# Side chain by side chain: a minibinder for a propanediol utilization protein

The target was a propanediol utilization protein from Bacillota.

Target sequence: MKKSLGLVEYKSIAKGIEATDKMLKAANVELILSTPLCPGKYISLIRGDVGAVKTAVKIGRDTGGIFTVEDFIIPNVHPQVFPALTATADVKKITSLGVVETISAVASVMAGDIAVKAANIELMEIRLARGLGGKGFVVITGEISSVKSAVQACENHLKETGQIVSATVIAAPHKELIPKLL

Starting binder sequence: SVEYKRIGIRRSLAEIEALRAQIRAAERELARMGRDDPDRQALQNHIAFLKGEHEFYKKRARVLMERLYNKTGDAEELGRYQAIYDAIKHV

All structures and binding effects described here were predicted by computation, and none was measured.

## Candidate 1: R11D + L64S

R11D + L64S seemed to hurt predicted binding badly. In the binder's first helix, R11 had hydrogen bonded to the backbone of target K180 and L182, while L64, in the second helix, had no consistent target contact. The variant could not be placed reliably on the target. Aspartate is short and cannot donate arginine's hydrogen bonds, which makes R11D a natural suspect, though L64S may also have unsettled the helix. The starting design remained the incumbent.

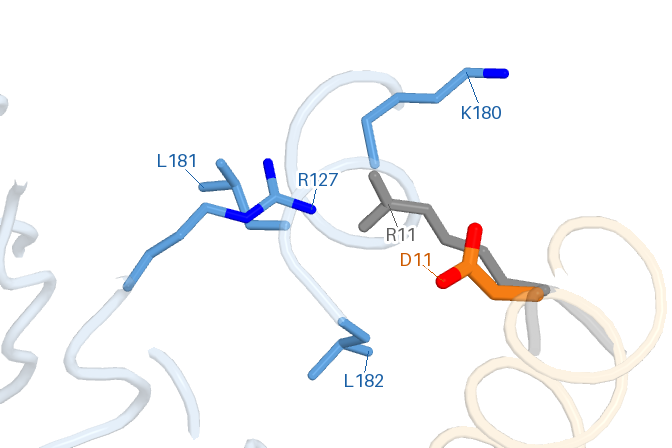
R11D laid onto the earlier design's pose, with the old side chain in gray, the new one in orange, and target R127, K180, L181 and L182 in blue. In every panel, a dashed line is a polar contact in that particular model; some don't hold up in repeat predictions, and the text doesn't count them.

## Candidate 2: I7L

The verdict on I7L was essentially unchanged predicted binding. Binder I7, in the first helix, rested against target P179 and L182, and leucine reached the same partners. This hydrophobic patch apparently accepted a differently branched side chain of equal size. The incumbent kept I7.

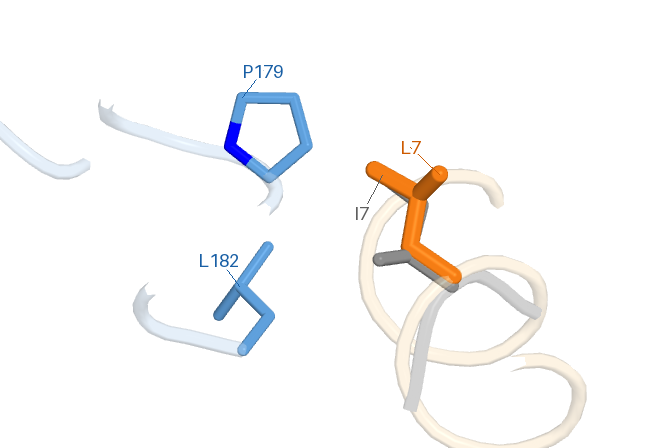
I7L beside target P179 and L182.

## Candidate 3: R60V

In the R60V variant, the binder's modelled hold on the target was far weaker. From the second helix, R60 had lain against target A87 and T88 and hydrogen bonded to the A87 backbone. With valine, no dependable binding arrangement emerged. Valine lacks both the reach and the polar tip of arginine and is less comfortable in a helix, any of which could explain the loss. R60 stayed.

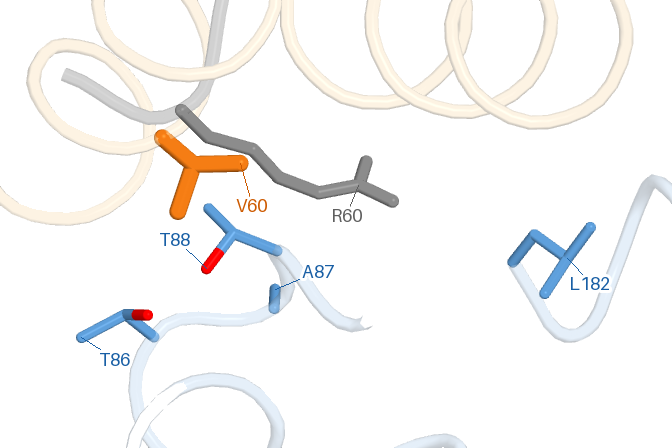
R60V with target T86, A87, T88 and L182.

## Candidate 4: Y4R + R67K

Y4R + R67K appeared to do severe harm to predicted binding. Binder Y4 had nestled against target K93, I94 and L182, with a hydrogen bond to the I94 backbone. On the second helix, binder R67 had touched target T88 and bonded to its backbone. The variant's position was too uncertain to read new contacts. Losing the aromatic ring, the branched tip of R67 or both may have been responsible, and neither substitution was kept.

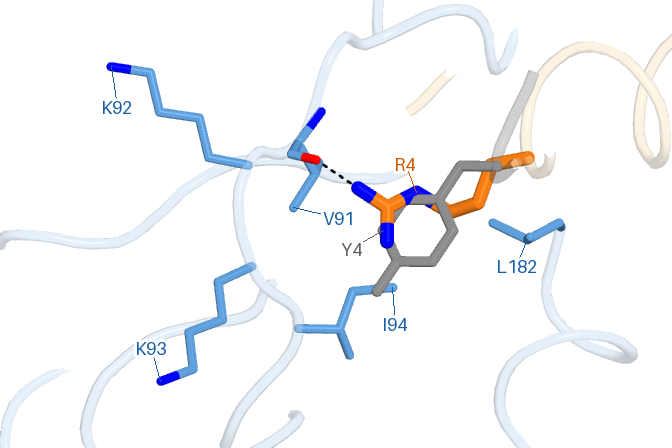
Y4R among target V91, K92, K93, I94 and L182.

## Candidate 5: F56D + R60K

For F56D + R60K, the computed verdict was sharply reduced binding. The ring of F56, in the binder's second helix, had sat among target L33, T86, A87 and R130, next to where binder R60 gripped the A87 backbone. No trustworthy complex was obtained. Aspartate probably made a poor substitute for a broad nonpolar surface, and lysine may not have reproduced arginine's hydrogen bonding, but their effects could not be separated. The incumbent stood.

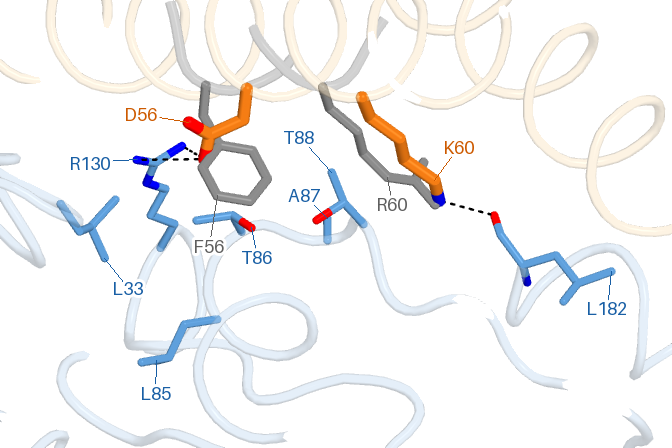
F56D + R60K with target residues including L33, T86, A87, T88 and R130.

## Candidate 6: Y4V

With Y4V, the binder's predicted hold was weaker. Valine, near the start of the first helix, still touched target L182, but it gave up tyrosine's packing against K93 and I94 and the hydrogen bond to I94. The backbone pairing between binder S1 and target V91 also disappeared. This suggests that the large ring helped seat the whole end of the binder, and Y4 was retained.

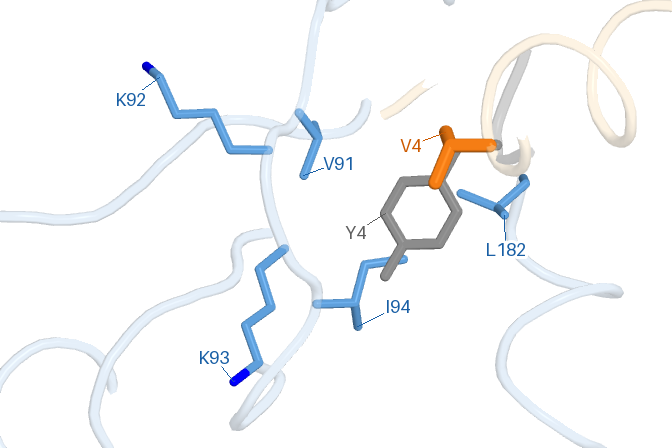
Y4V alongside target V91, K92, K93, I94 and L182.

## Candidate 7: R11W + F49L

R11W + F49L looked very damaging to computed binding. Tryptophan replaced the flexible arginine that had bonded to the backbone of target K180 and L182. Leucine replaced a ring in the binder's second helix that had covered target L37, C38, R130 and G131. The variant found no convincing placement, perhaps because separate parts of the interface were disturbed at once. Both substitutions were dropped.

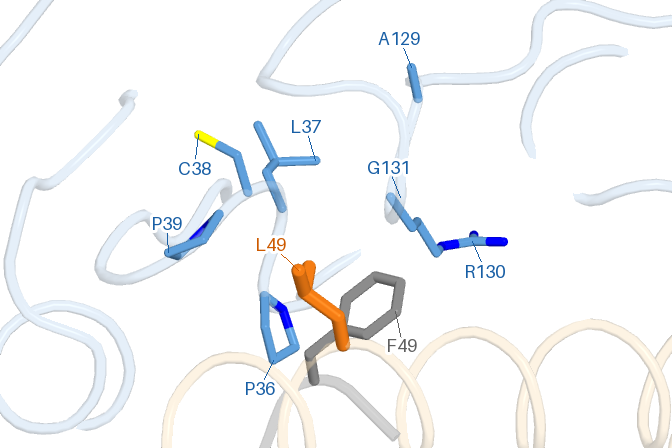
F49L near target residues including L37, C38, R130 and G131.

## Candidate 8: S1Q

The prediction for S1Q came back as roughly unchanged binding. Binder S1, in the loop at the chain's start, had shared a backbone-to-backbone hydrogen bond with target V91, whereas glutamine only grazed V91 and K92. That bond therefore seemed to contribute little by itself, as can happen at a flexible terminus. The incumbent kept serine.

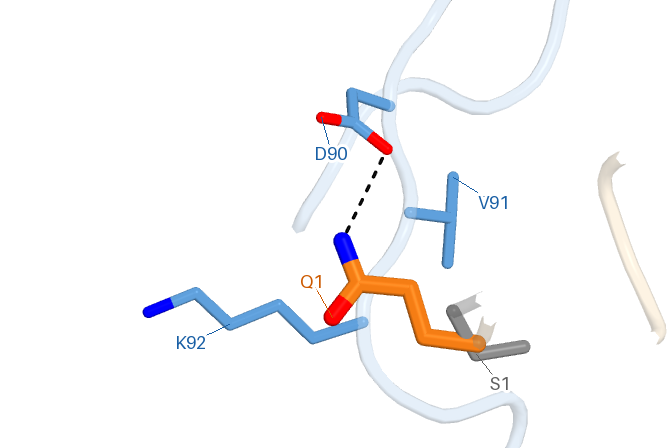
S1Q with target D90, V91 and K92.

## Candidate 9: F49Y + K59H

In the F49Y + K59H variant, the modelled hold on the target was stronger. Both positions lie in the binder's second helix. Y49 kept the packing against target L37, C38 and R130, and hydrogen bonded to the backbone of G131, which phenylalanine had simply leaned on. H59 settled against target T86, where lysine had made no lasting contact. Binder R67 also shifted its packing from target T88 to D90.

Either substitution could have supplied the gain on this evidence. The pair became the new incumbent.

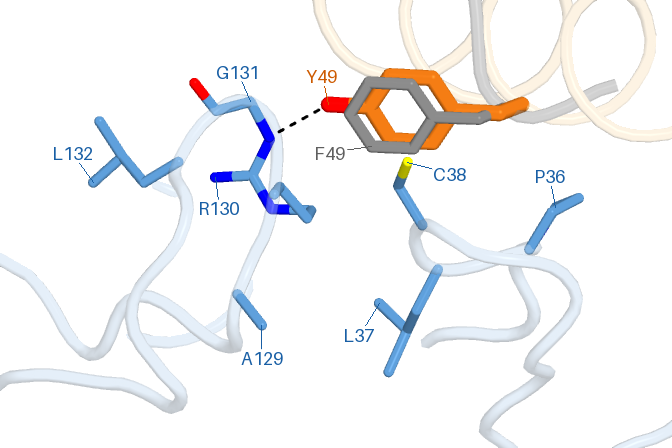
F49Y with target residues including L37, C38, R130 and G131.

## Candidate 10: Y49F

Y49F seemed not to matter for predicted binding. Removing the hydroxyl cost the hydrogen bond to target G131, but the ring still lay against P36, L37, C38, R130 and G131. This variant differed from the start only by K59H, so its similar showing points to H59 as the likelier source of the previous gain. The incumbent carried on with Y49 and H59.

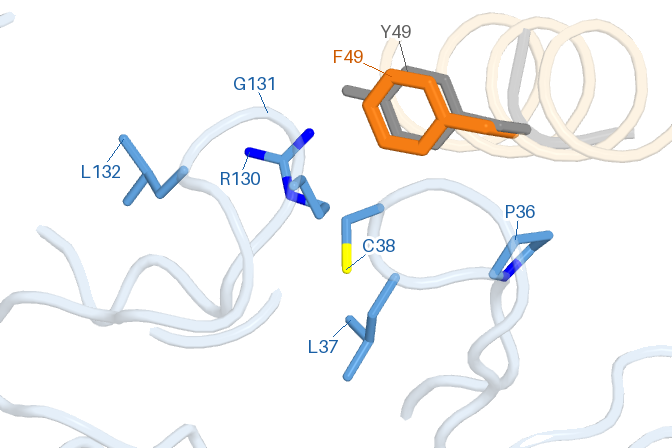
Y49F beside target P36, L37, C38, R130, G131 and L132.

## Candidate 11: Q22R

The verdict on Q22R was improved binding in the prediction. Neither glutamine nor arginine at this position in the first helix made a persistent contact with the target. Elsewhere, binder R11 gained packing against target K180, but the contacts do not explain how the substitution helped. R22 joined the incumbent.

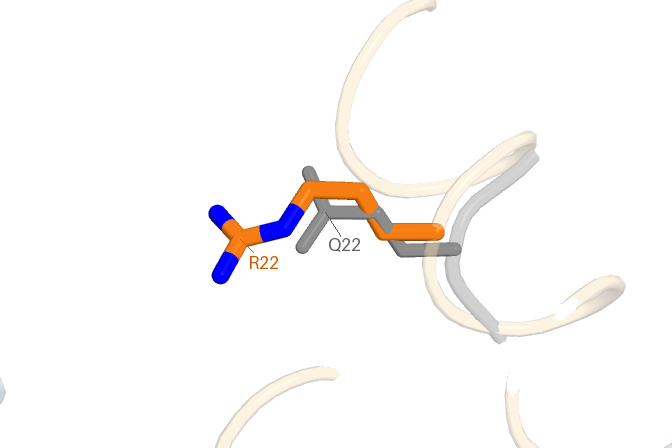
Q22R, with no target residue near enough to be drawn.

## Candidate 12: I7M + R11Y

With I7M + R11Y, the binder's expected hold was much weaker. These neighbors on the first helix had both engaged the end of the target chain. I7 sat against target P179 and L182, while R11 bonded to the L182 backbone and lay along K180 despite their shared positive charge. The variant could not be positioned with any certainty.

Every candidate that replaced R11 had now fared very poorly, which hints at a need for arginine, although each carried a second substitution. The incumbent was unchanged.

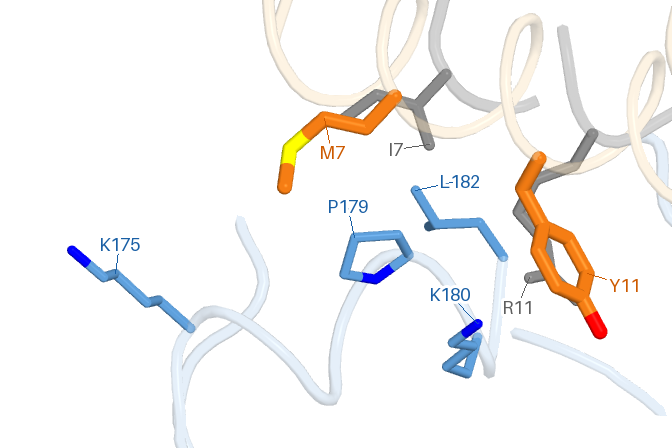
I7M + R11Y with target K175, P179, K180 and L182.

## Candidate 13: K5T

K5T seemed to help predicted binding. Lysine in the binder's first helix had formed a salt bridge with target D90, and threonine made no regular target contact. However, binder R67 and K71, on the second helix, now formed salt bridges with D90, while Y49 lost its packing against target L37.

One reading is that removing K5 freed the aspartate for better placed partners, so that giving up a salt bridge benefited the interface as a whole. T5 was carried forward.

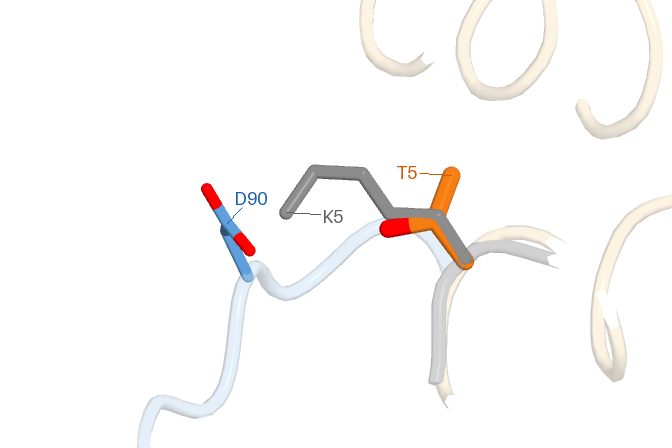
K5T and target D90.

## Candidate 14: A48L + K71E

For A48L + K71E, the modelled verdict was little change in binding. In the second helix, A48 had only brushed target I13 and P36, and leucine made fuller contact with I13. Meanwhile, E71 replaced a salt bridge to target D90 with a like charge close by. Binder Y4 gained contact with target K92, and binder R11 lost a hydrogen bond that the incumbent made to the target's P179 backbone.

Better packing may have offset charge repulsion, or both effects may have been small. Neither substitution was adopted.

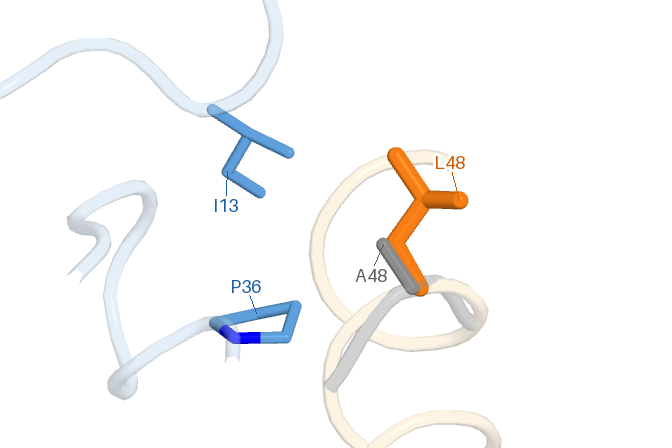
A48L next to target I13 and P36.

## Candidate 15: I7A

In the I7A variant, the binder's computed hold was weaker. Alanine still met target L182 but no longer reached P179. Since leucine had been tolerated earlier, this position in the first helix appeared to need enough hydrophobic bulk to span the patch, with exact shape mattering less. I7 stayed.

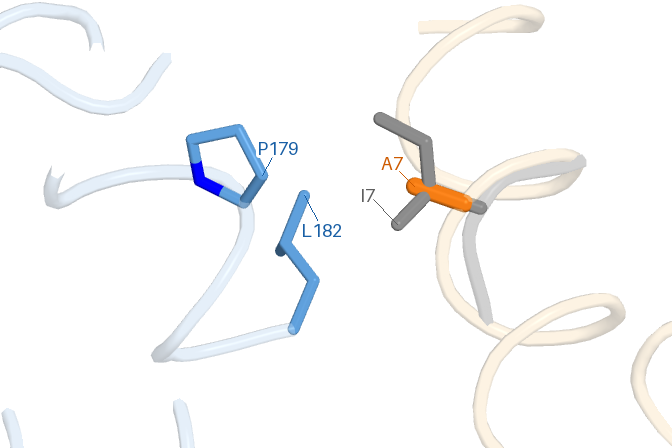
I7A beside target P179 and L182.

## Candidate 16: Y49F

Y49F, now in a design carrying T5 and R22, again seemed to make little difference to predicted binding. Tyrosine had contacted target C38, R130 and G131 and bonded to the R130 backbone. Phenylalanine lost that bond and exchanged C38 for L37. The aromatic ring thus looked more important than its hydroxyl in both backgrounds. The incumbent retained Y49.

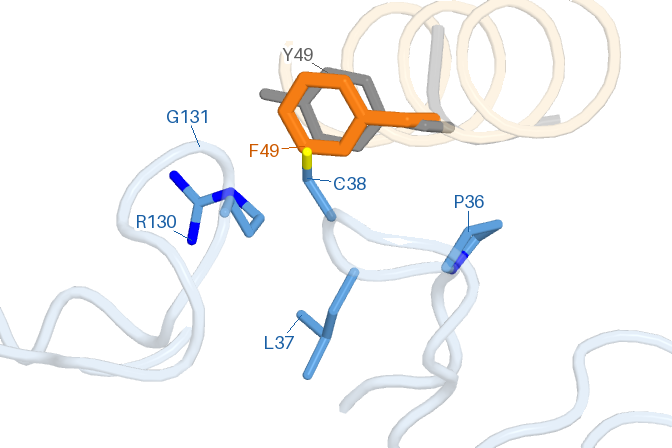
Y49F with target P36, L37, C38, R130 and G131.

## Candidate 17: I7T + R67Y

The verdict on I7T + R67Y was greatly reduced predicted binding. Binder T7 still touched target P179 and L182, though with a smaller, more polar side chain. Binder Y67 preserved the hydrogen bond to the backbone of target T88 but lost the packing and salt bridge with D90. Binder R11 also let go of target P179 and K180.

Poorer hydrophobic contact and the missing charge could both have contributed. The pair was discarded.

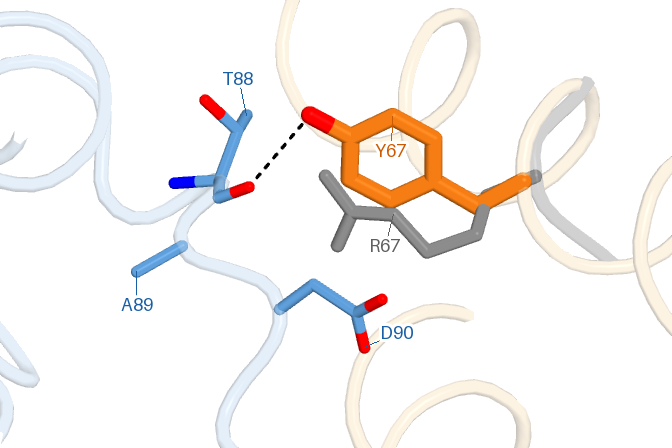
R67Y near target T88, A89 and D90.

## Candidate 18: A48K

With A48K, the binder's modelled hold was weaker. Lysine reached from the second helix onto target I13, which alanine had scarcely touched, and binder Y49 regained target L37. However, binder R11 lost its bond to target P179, and binder F56 lost contact with target L33. A charged group may have suited the hydrophobic I13 poorly or shifted the binder's seating. The incumbent kept A48.

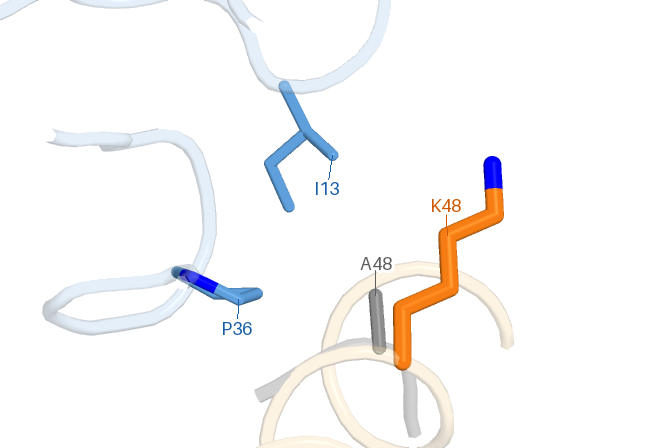
A48K next to target I13 and P36.

## The final design

The best design was candidate 13, which carried K5T + Q22R + F49Y + K59H relative to the start. Its predicted binding was far better than the starting design's, and its interface was modelled with confidence.

Final binder sequence: SVEYTRIGIRRSLAEIEALRARIRAAERELARMGRDDPDRQALQNHIAYLKGEHEFYKHRARVLMERLYNKTGDAEELGRYQAIYDAIKHV

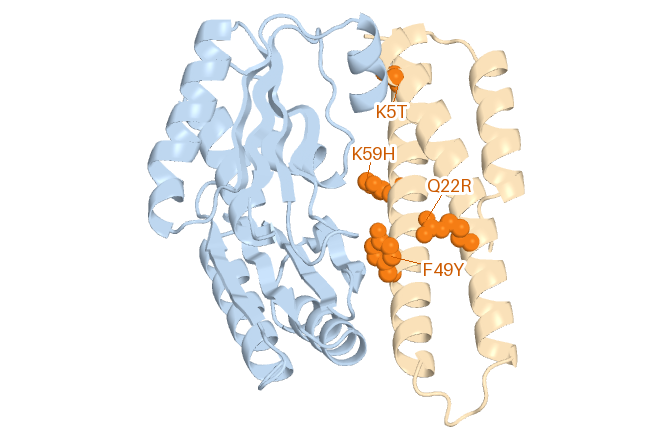
The whole final complex, with the target in pale blue, the binder in pale orange and the side chains that differ from the start as orange spheres.

## What this target wants from a binder

On the binder's first helix, the predictions favored tyrosine at position 4, covering target K93, I94 and L182 and bonding to the I94 backbone. They favored isoleucine or leucine at 7 to span target P179 and L182. Arginine at 11 suited the backbone at the target's C-terminal end, although that evidence came only from paired substitutions.

On the second helix, they favored an aromatic ring at 49 near target R130 and G131, with tyrosine and phenylalanine about equal, along with histidine at 59 against target T86 and arginine at 60 for the A87 backbone. Binder F56 and R67 also looked important, but neither was changed alone. Binder N45, V63 and E53, the last forming a salt bridge with target R130, sat in the interface untested.

Target D90 appeared best served by binder R67 and K71, with threonine in place of lysine at 5, though K71 was replaced at no net cost alongside A48L. Arginine at binder position 22 was favored for reasons the contacts did not reveal.

The predictions argued against shrinking binder Y4, I7 or R60, placing lysine at 48, and the paired substitutions that removed R11, F56 or R67. Overall, they favored keeping large side chains on the target's nonpolar patches and long hydrogen bond donors within reach of its exposed backbone.